A minibinder against a metal-binding protein from Bacillota

The target is a metal-binding protein from Bacillota: MDLVKEAIFLGFSGAAVMDTKELVFVPEYRTFCEENLCGCYNVNPACPPESGTAEEMKQRALQYEKTLVLQTMQEDMHDSAQYKKDKLLQNKMTEELAEKMKAEGKTDILIMSAGPYKHNSCMSAYCVDAQKMADAAGMLCWTDDGMVRYFSQILFHE

The starting binder has 63 residues: GLSPKGKKEMEEALELIREYLEERGISEKVIDVIISFLRDNDIGVRIDNAERVADESLDNIFI

Here is the predicted structure of the unmutated complex.
């Protein structure tokens, strides 16, 4: 399976495979989870503290040699309800692709979702610097062009 | 890197972002992380986009 071609076929705006070790982890980002900005801290088992410390989650991610970085892009309507809806779409599409990967025999994979989603830990729980992730993947992250970009990752073995 | 003038405007814009986030009741600990992220990644923060950057930081970049 060509993962990038399959991702584009499913409707992702961008997809790239890179080495997981190129990810930048910033433990200070755990502050977002601990302040409970999204409401899932100590509620969702996939979120801290049950999901692990920043270091434990970093080492969990680094067990996988490769990551498929996935992007969708939407016009910014300046509406928090839109952002939540768009993240849900990103996560549903990511789940669909992950199921296809499992059906092809890639059964040991790890999803980093766009915000909390089902049993998946989000990139913020892993303390990933999304801007540096996008840069390493050759993608725009934040830019002042009227678009909002959403990201998820599927980590896998070579 | 930014010129000395561009760095001054960025710092003024970051201070404006801090004020916006404080008005929304965001803790200084979270604000410090947002500011550090914006500065570390050379996000194109300007006075004319500061409010939108503040809103997007809360609603999208870290959540």
């Amino acid at each position: 399976m060509d993962l990038v071609k399959e991702a584009i076929f499913l409707g992702f705006s961008g997809a790239a495979v890179m080495d997981t070790k190129e990810l930048v982890f910033v433990p200070e980002y755990r502050t977002f989870c601990e302040e409970n900005l999204c409401g899932c801290y100590n509620v969702n088992p996939a979120c801290p503290p049950e999901s692990g410390t920043a270091e434990e989650m970093k080492q969990r991610a680094l067990q996988y040699e490769k990551t498929l970085v996935l992007q969708t892009m939407q016009e910014d309507m300046h509406d928090s309800a839109q952002y939540k809806k768009d993240k849900l779409l990103q996560n549903k599409m990511t789940e669909e692709l992950a199921e296809k990967m499992k059906a092809e025999g890639k059964t040991d994979i790890l999803i980093m979702s766009a915000g909390p989603y089902k049993h998946n830990s989000c990139m913020s729980a892993y303390c990933v610097d999304a801007q540096k992730m996008a840069d390493a993947a050759g993608m725009l992250c934040w830019t002042d062009d009227g678009m909002v970009r959403y990201f998820s990752q599927i980590l896998f073995h070579e | 890197g930014l010129s000395p003038k561009g760095k001054k405007e960025m710092e003024e814009a970051l201070e404006l972002i801090r004020e916006y986030l404080e008005e929304r009741g965001i803790s200084e600990k979270v604000i410090d992380v947002i500011i550090s992220f914006l500065r570390d990644n050379d996000i194109g923060v300007r006075i004319d986009n500061a409010e939108r950057v503040a809103d997007e930081s809360l609603d999208n970049i870290f959540i």

The site combines nonpolar surfaces, around target Tyr29, Phe32, Leu37 and Trp142, with charged groups such as Glu35, Asp76, Lys87, Asp129 and Lys132. The binder meets it with its second and third helices and their adjoining loops. All structures and binding effects described here are predicted by computation, not measured in a laboratory. Each step alters the parent sequence, meaning the best design so far, and every substitution is in the binder.

The first step combines Ser27→Asp, Asn41→Lys and Val53→Phe, and predicted affinity is far lower. In the parent sequence, loop residue Ser27 hydrogen-bonds to target Glu35, Asn41 in helix 2 to target Asp129 and Lys132, and Val53 in helix 3 rests on target Trp142. Like charges near Glu35 and Lys132, or crowding at the tryptophan, could be responsible, but the variant cannot be placed reliably.

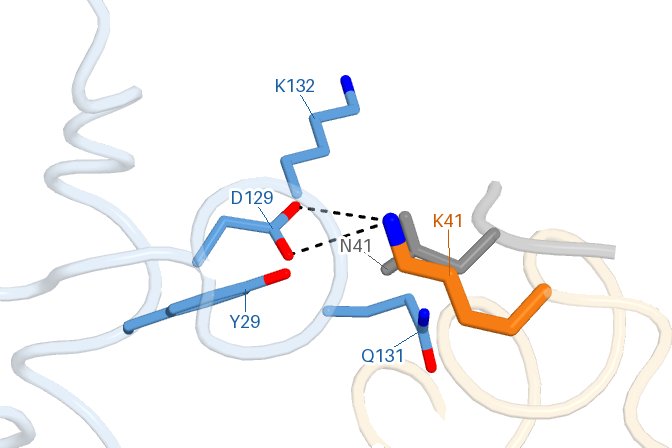
Asn41→Lys is shown with the old side chain gray, the new one orange, and target Tyr29, Asp129, Gln131 and Lys132 blue. Each close-up shows one of several predicted models, with close polar atoms joined by dashes; the discussion ignores those that don't recur across predictions.

With Lys29→Tyr, Ile43→Tyr and Asp59→Ser, the design is predicted to bind far worse. The original Ile43 lies against target Gln131 and Trp142, Asp59 engages target Ser80, Tyr83 and Lys87, and Lys29 only grazes the site. No dependable arrangement emerges for the variant, so the cause remains open.

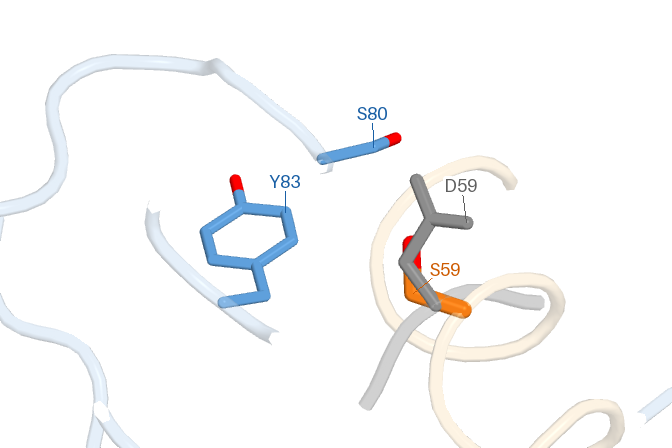
Asp59→Ser is shown near target Ser80 and Tyr83, with the variant superposed on the earlier pose.

Ser27→Phe, Arg52→Asn and Phe62→Tyr together underperform severely in silico. They remove the hydroxyl that bonds to target Glu35 and the charge that pairs with target Asp144, and add a polar group to the ring lying on target Tyr29 and Phe32. Any of these might matter, but the variant's placement is too uncertain to tell.

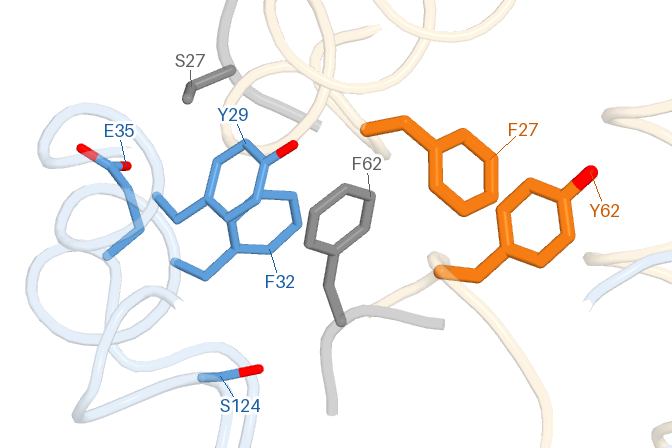
Phe62→Tyr and Ser27→Phe are overlaid on the earlier pose beside target Tyr29, Phe32, Glu35 and Ser124.

For Glu56→Arg, in helix 3, predicted affinity is higher. The glutamate hydrogen-bonds to target Trp142 but sits close to the negative charge of Asp76. Arginine gives up that bond, stays against the tryptophan and reaches target Val148. Relief of repulsion is a plausible explanation, although the binder also shifts and its Phe62 leaves target Tyr29 and Phe32. This variant becomes the parent sequence.

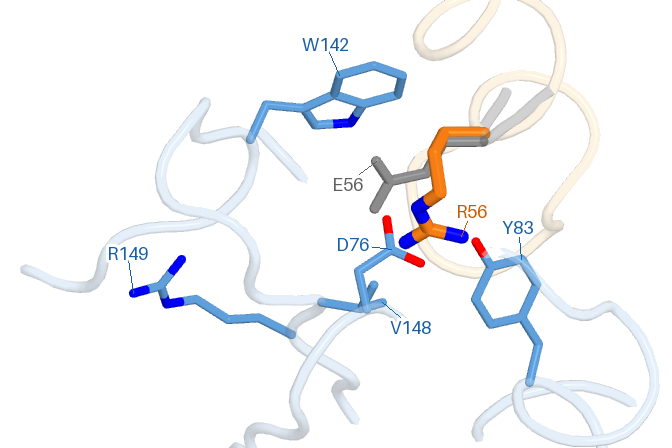
Glu56→Arg is shown among target Asp76, Tyr83, Trp142, Val148 and Arg149.

Ile63→His, at the binder's C-terminus, is predicted to bind worse. Isoleucine here covers target Tyr29 and Phe32, whereas histidine lies against target Lys87 and Gly115. The more polar side chain probably sacrifices useful hydrophobic contact, even though binder Phe62 returns to target Phe32.

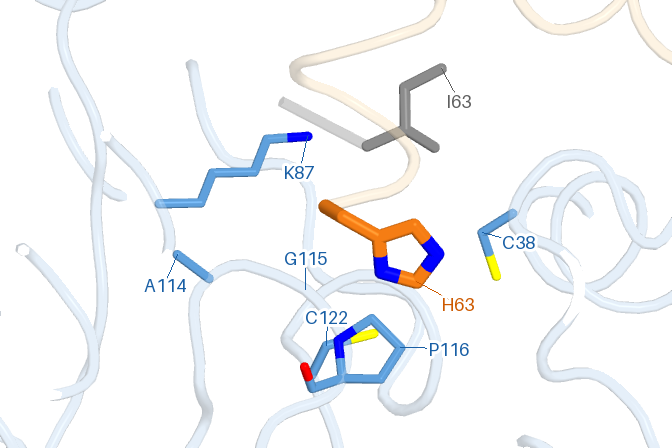
Ile63→His appears near target Lys87, Gly115 and Pro116, with the old binder superposed on the new pose.

The next step, Ile26→Met with Ile43→Leu and Ser57→Leu, underperforms in silico. Leu43 keeps target Gln131 but loses Trp142, and the faint contacts of binder positions 26 and 57 fade. Poorer coverage of the tryptophan may contribute, though the substitutions cannot be separated.

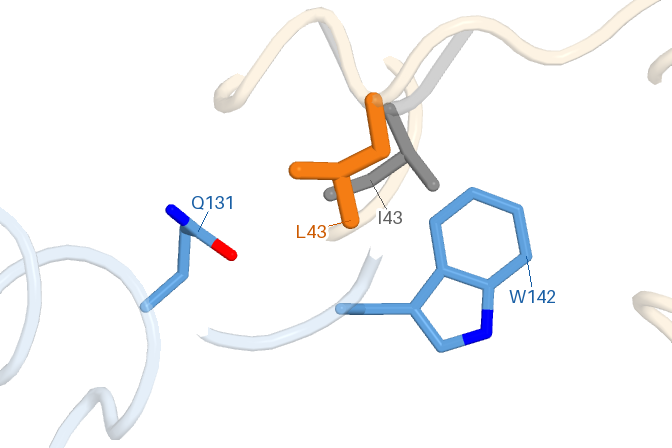
Ile43→Leu is shown beside target Gln131 and Trp142.

Asp59→Glu, Ile61→Tyr and Ile63→Leu leave predicted affinity about the same. Glu59 engages target Tyr83 and Lys87, and Tyr61 meets target Cys141 and Trp142, where their predecessors only brush the surface. Leu63 trades target Tyr29 and Phe32 for a backbone hydrogen bond to Ser124. The new contacts bring no evident net benefit, and the parent sequence stays.

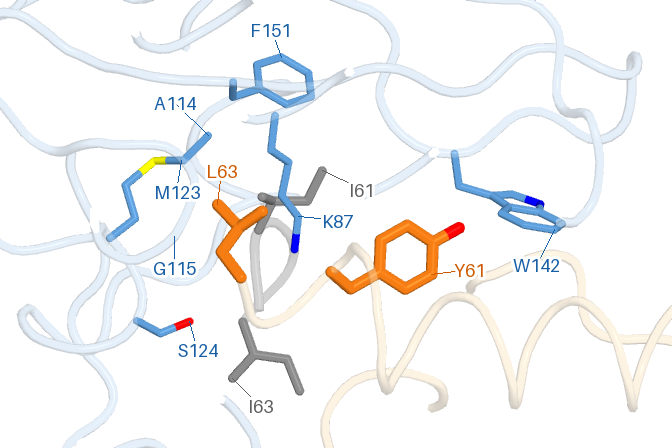
Ile63→Leu and Ile61→Tyr appear near target Lys87, Ser124 and Trp142, with the old binder overlaid on the new pose.

After Val30→Ala and Leu38→Gln, both in helix 2, predicted affinity is much lower. Alanine retains target Glu35 but no longer reaches Thr31 or Phe32, and glutamine loses the leucine's contact with target Trp142. Shortening one nonpolar side chain and making the other polar likely leaves both aromatic surfaces less well buried.

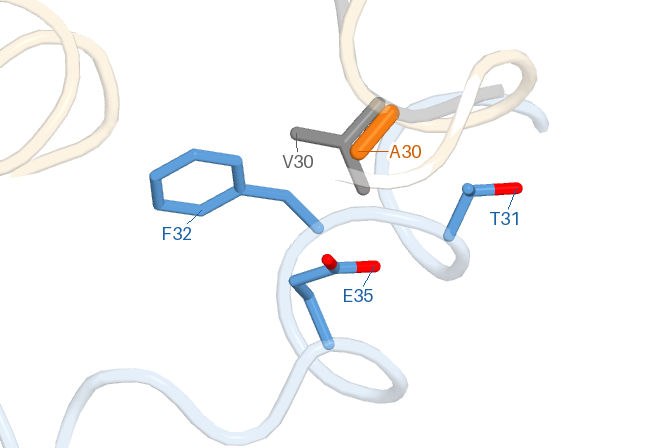
Val30→Ala is shown with target Thr31, Phe32 and Glu35.

The loop substitutions Ile26→Tyr and Gly44→Ala outperform the parent sequence in silico. Tyrosine settles on target Leu37, which isoleucine only skims. Ala44, like the glycine, makes no lasting contact, but might stiffen its loop. The binder shifts, bringing its Val30 onto target Leu37 and its Asn60 to target Val148 and the backbone of Arg149. Either substitution could be responsible, and both are carried forward.

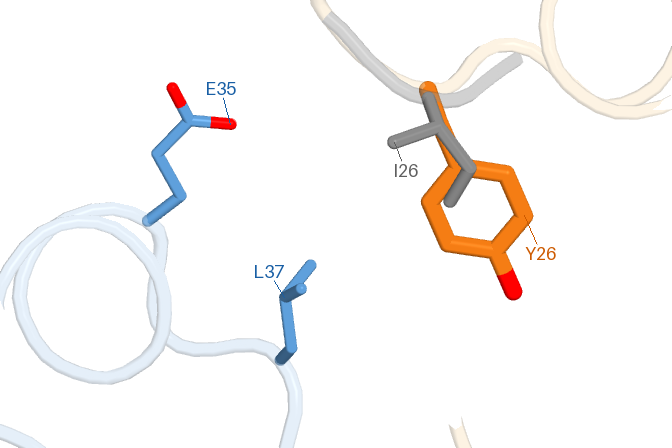
Ile26→Tyr is shown beside target Glu35 and Leu37.

A variant with Phe37→Leu and Asp59→Pro is predicted to bind worse. The phenylalanine spans target Asp129, Gln131 and Trp142, while leucine meets target Tyr29 instead. Proline keeps target Tyr83 and Lys87 but loses the hydrogen bond to Ser80. The missing ring may be costly, as may a proline within helix 3.

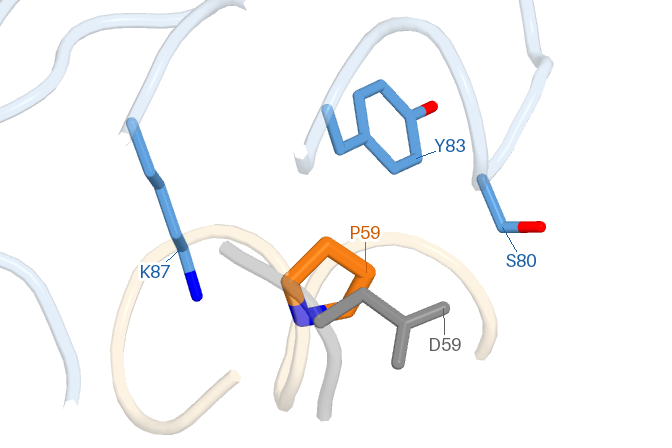
Asp59→Pro is shown with target Ser80, Tyr83 and Lys87.

Arg56→Phe lowers predicted affinity. In the current parent sequence, arginine lies along target Trp142 and Val148 and hydrogen-bonds to the backbone of Thr143 and Met147. Phenylalanine retains only the tryptophan contact. This suggests that arginine offers more than the absence of a negative charge, since its tip donates hydrogen bonds that a phenyl ring cannot.

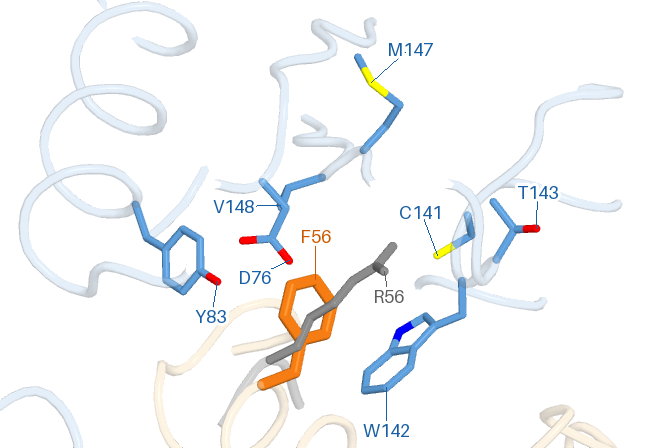
Arg56→Phe is shown among target Asp76, Trp142, Thr143, Met147 and Val148.

Lys29→Arg, in helix 2, underperforms in silico. Arginine preserves the lysine's contact with target Thr31, adds a hydrogen bond to it, and forms salt bridges with target Glu34 and Glu35. These local gains do not explain the result. Losses elsewhere might, as binder Phe37 and Ile61 leave target Trp142 and binder Arg56 loses its bond to target Thr143.

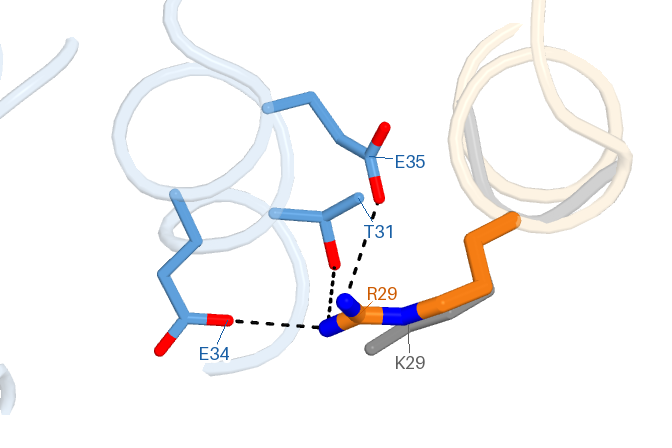
Lys29→Arg is shown beside target Thr31, Glu34 and Glu35.

With Asn49→Ser, predicted affinity is essentially unchanged. This loop asparagine only brushes target Asp144, and serine makes no persistent contact, so the position appears peripheral. The substitution is not kept.

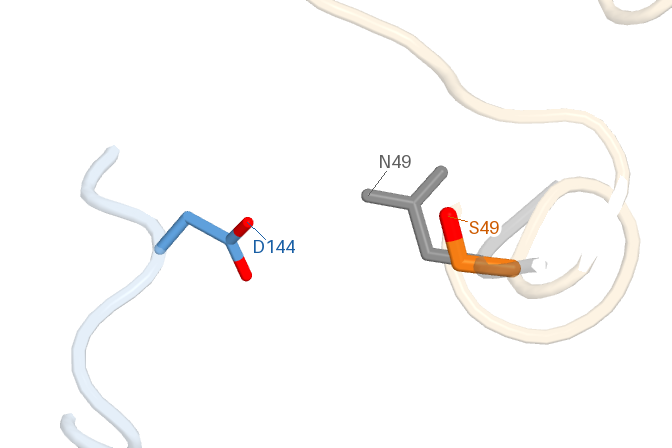
Asn49→Ser is shown near target Asp144.

Phe62→Asp, at the end of helix 3, is predicted to bind far worse. The phenylalanine rests on target Tyr29 and Phe32 and makes a backbone hydrogen bond to Ser124. Aspartate has only glancing contacts around target Lys87, Gly115 and Ser124, and binder Asn60 loses target Val148 and Arg149. A small charged group is presumably a poor partner for this aromatic patch.

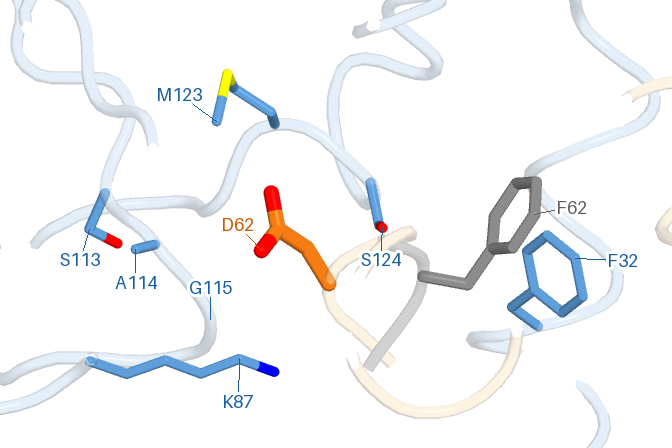
Phe62→Asp is shown among target Phe32, Lys87, Gly115 and Ser124.

Together, Tyr26→Lys, Ala44→Pro and Ser57→Val give lower predicted affinity. Lysine abandons target Leu37, while Pro44 just reaches target Trp142 and Val57 meets it more fully than serine does. The lost tyrosine contact may outweigh these gains, though proline could also strain the loop.

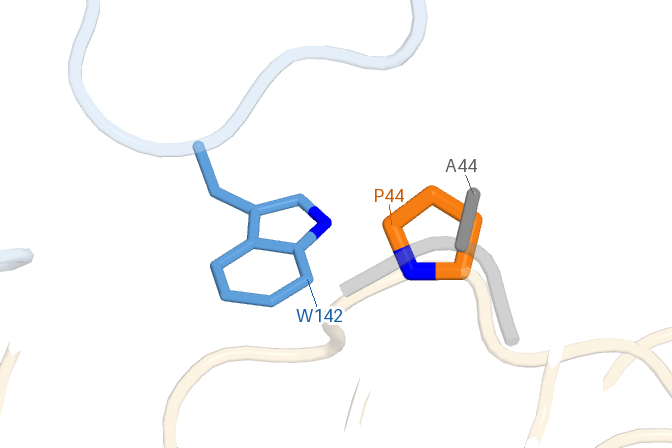
Ala44→Pro is shown beside target Trp142.

The combination of Arg52→Glu, Val53→Ala and Asp59→Tyr, all in helix 3, outperforms the parent sequence in silico. Glu52 stays against target His78 and adds a hydrogen bond to it, while Ala53 still touches target Trp142. Tyr59 exchanges the hydrogen bond to target Ser80 for close packing and retains Tyr83 and Lys87. Binder Ile43 also gains target Gln131, and binder Ser57 closes on Trp142. The histidine bond and the broader aromatic side chain may both help, but neither is tested alone. All three substitutions are kept.

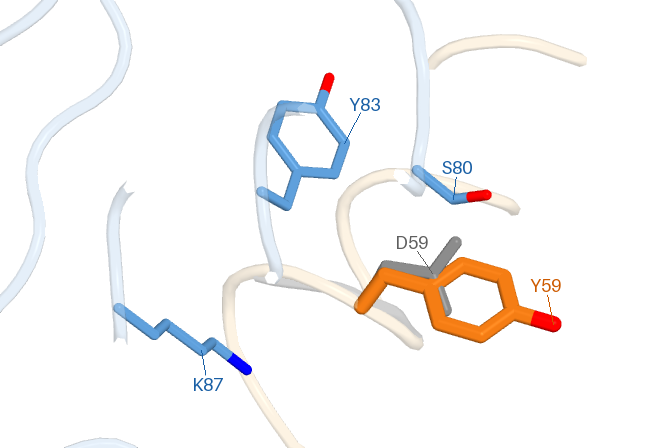
Asp59→Tyr is shown with target Ser80, Tyr83 and Lys87.

The best design therefore carries Ile26→Tyr, Gly44→Ala, Arg52→Glu, Val53→Ala, Glu56→Arg and Asp59→Tyr. It is predicted to bind far better than the starting design, and its interface is modelled with confidence.

Its sequence is: GLSPKGKKEMEEALELIREYLEERGYSEKVIDVIISFLRDNDIAVRIDNAEEAADRSLYNIFI

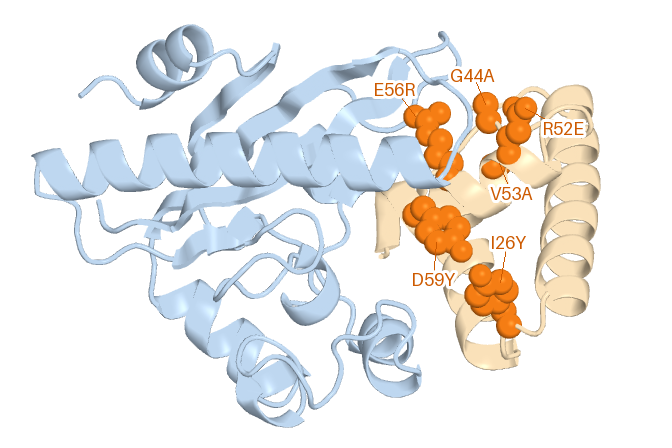
The whole final complex is shown with the target pale blue, the binder pale orange, and the side chains that differ from the start as orange spheres.

The predictions favor a binder that covers this target's nonpolar surfaces. Binder Phe62 on target Tyr29 and Phe32 is the clearest case, and isoleucine is preferred to histidine at position 63. Combined substitutions suggest, less directly, that binder Val30 and Tyr26 suit the region of target Phe32 and Leu37, and that binder Phe37, Leu38 and Ile43 suit target Trp142. At binder position 56, arginine is favored over both glutamate and phenylalanine, probably because it can lie on the tryptophan while bonding to the target's backbone.

Around these contacts, the favored design pairs its Ser27 with target Glu35, its Asn41 with target Asp129 and Lys132, and its Glu52 with target His78, and sets its Tyr59 against target Tyr83, although their separate contributions are unresolved. The predictions argue against acidic side chains at binder positions 56 and 62, against shrinking the nonpolar side chains that cover the aromatic surfaces of the site from helix 2 or making them polar, and against adding salt bridges at the expense of contact with target Trp142.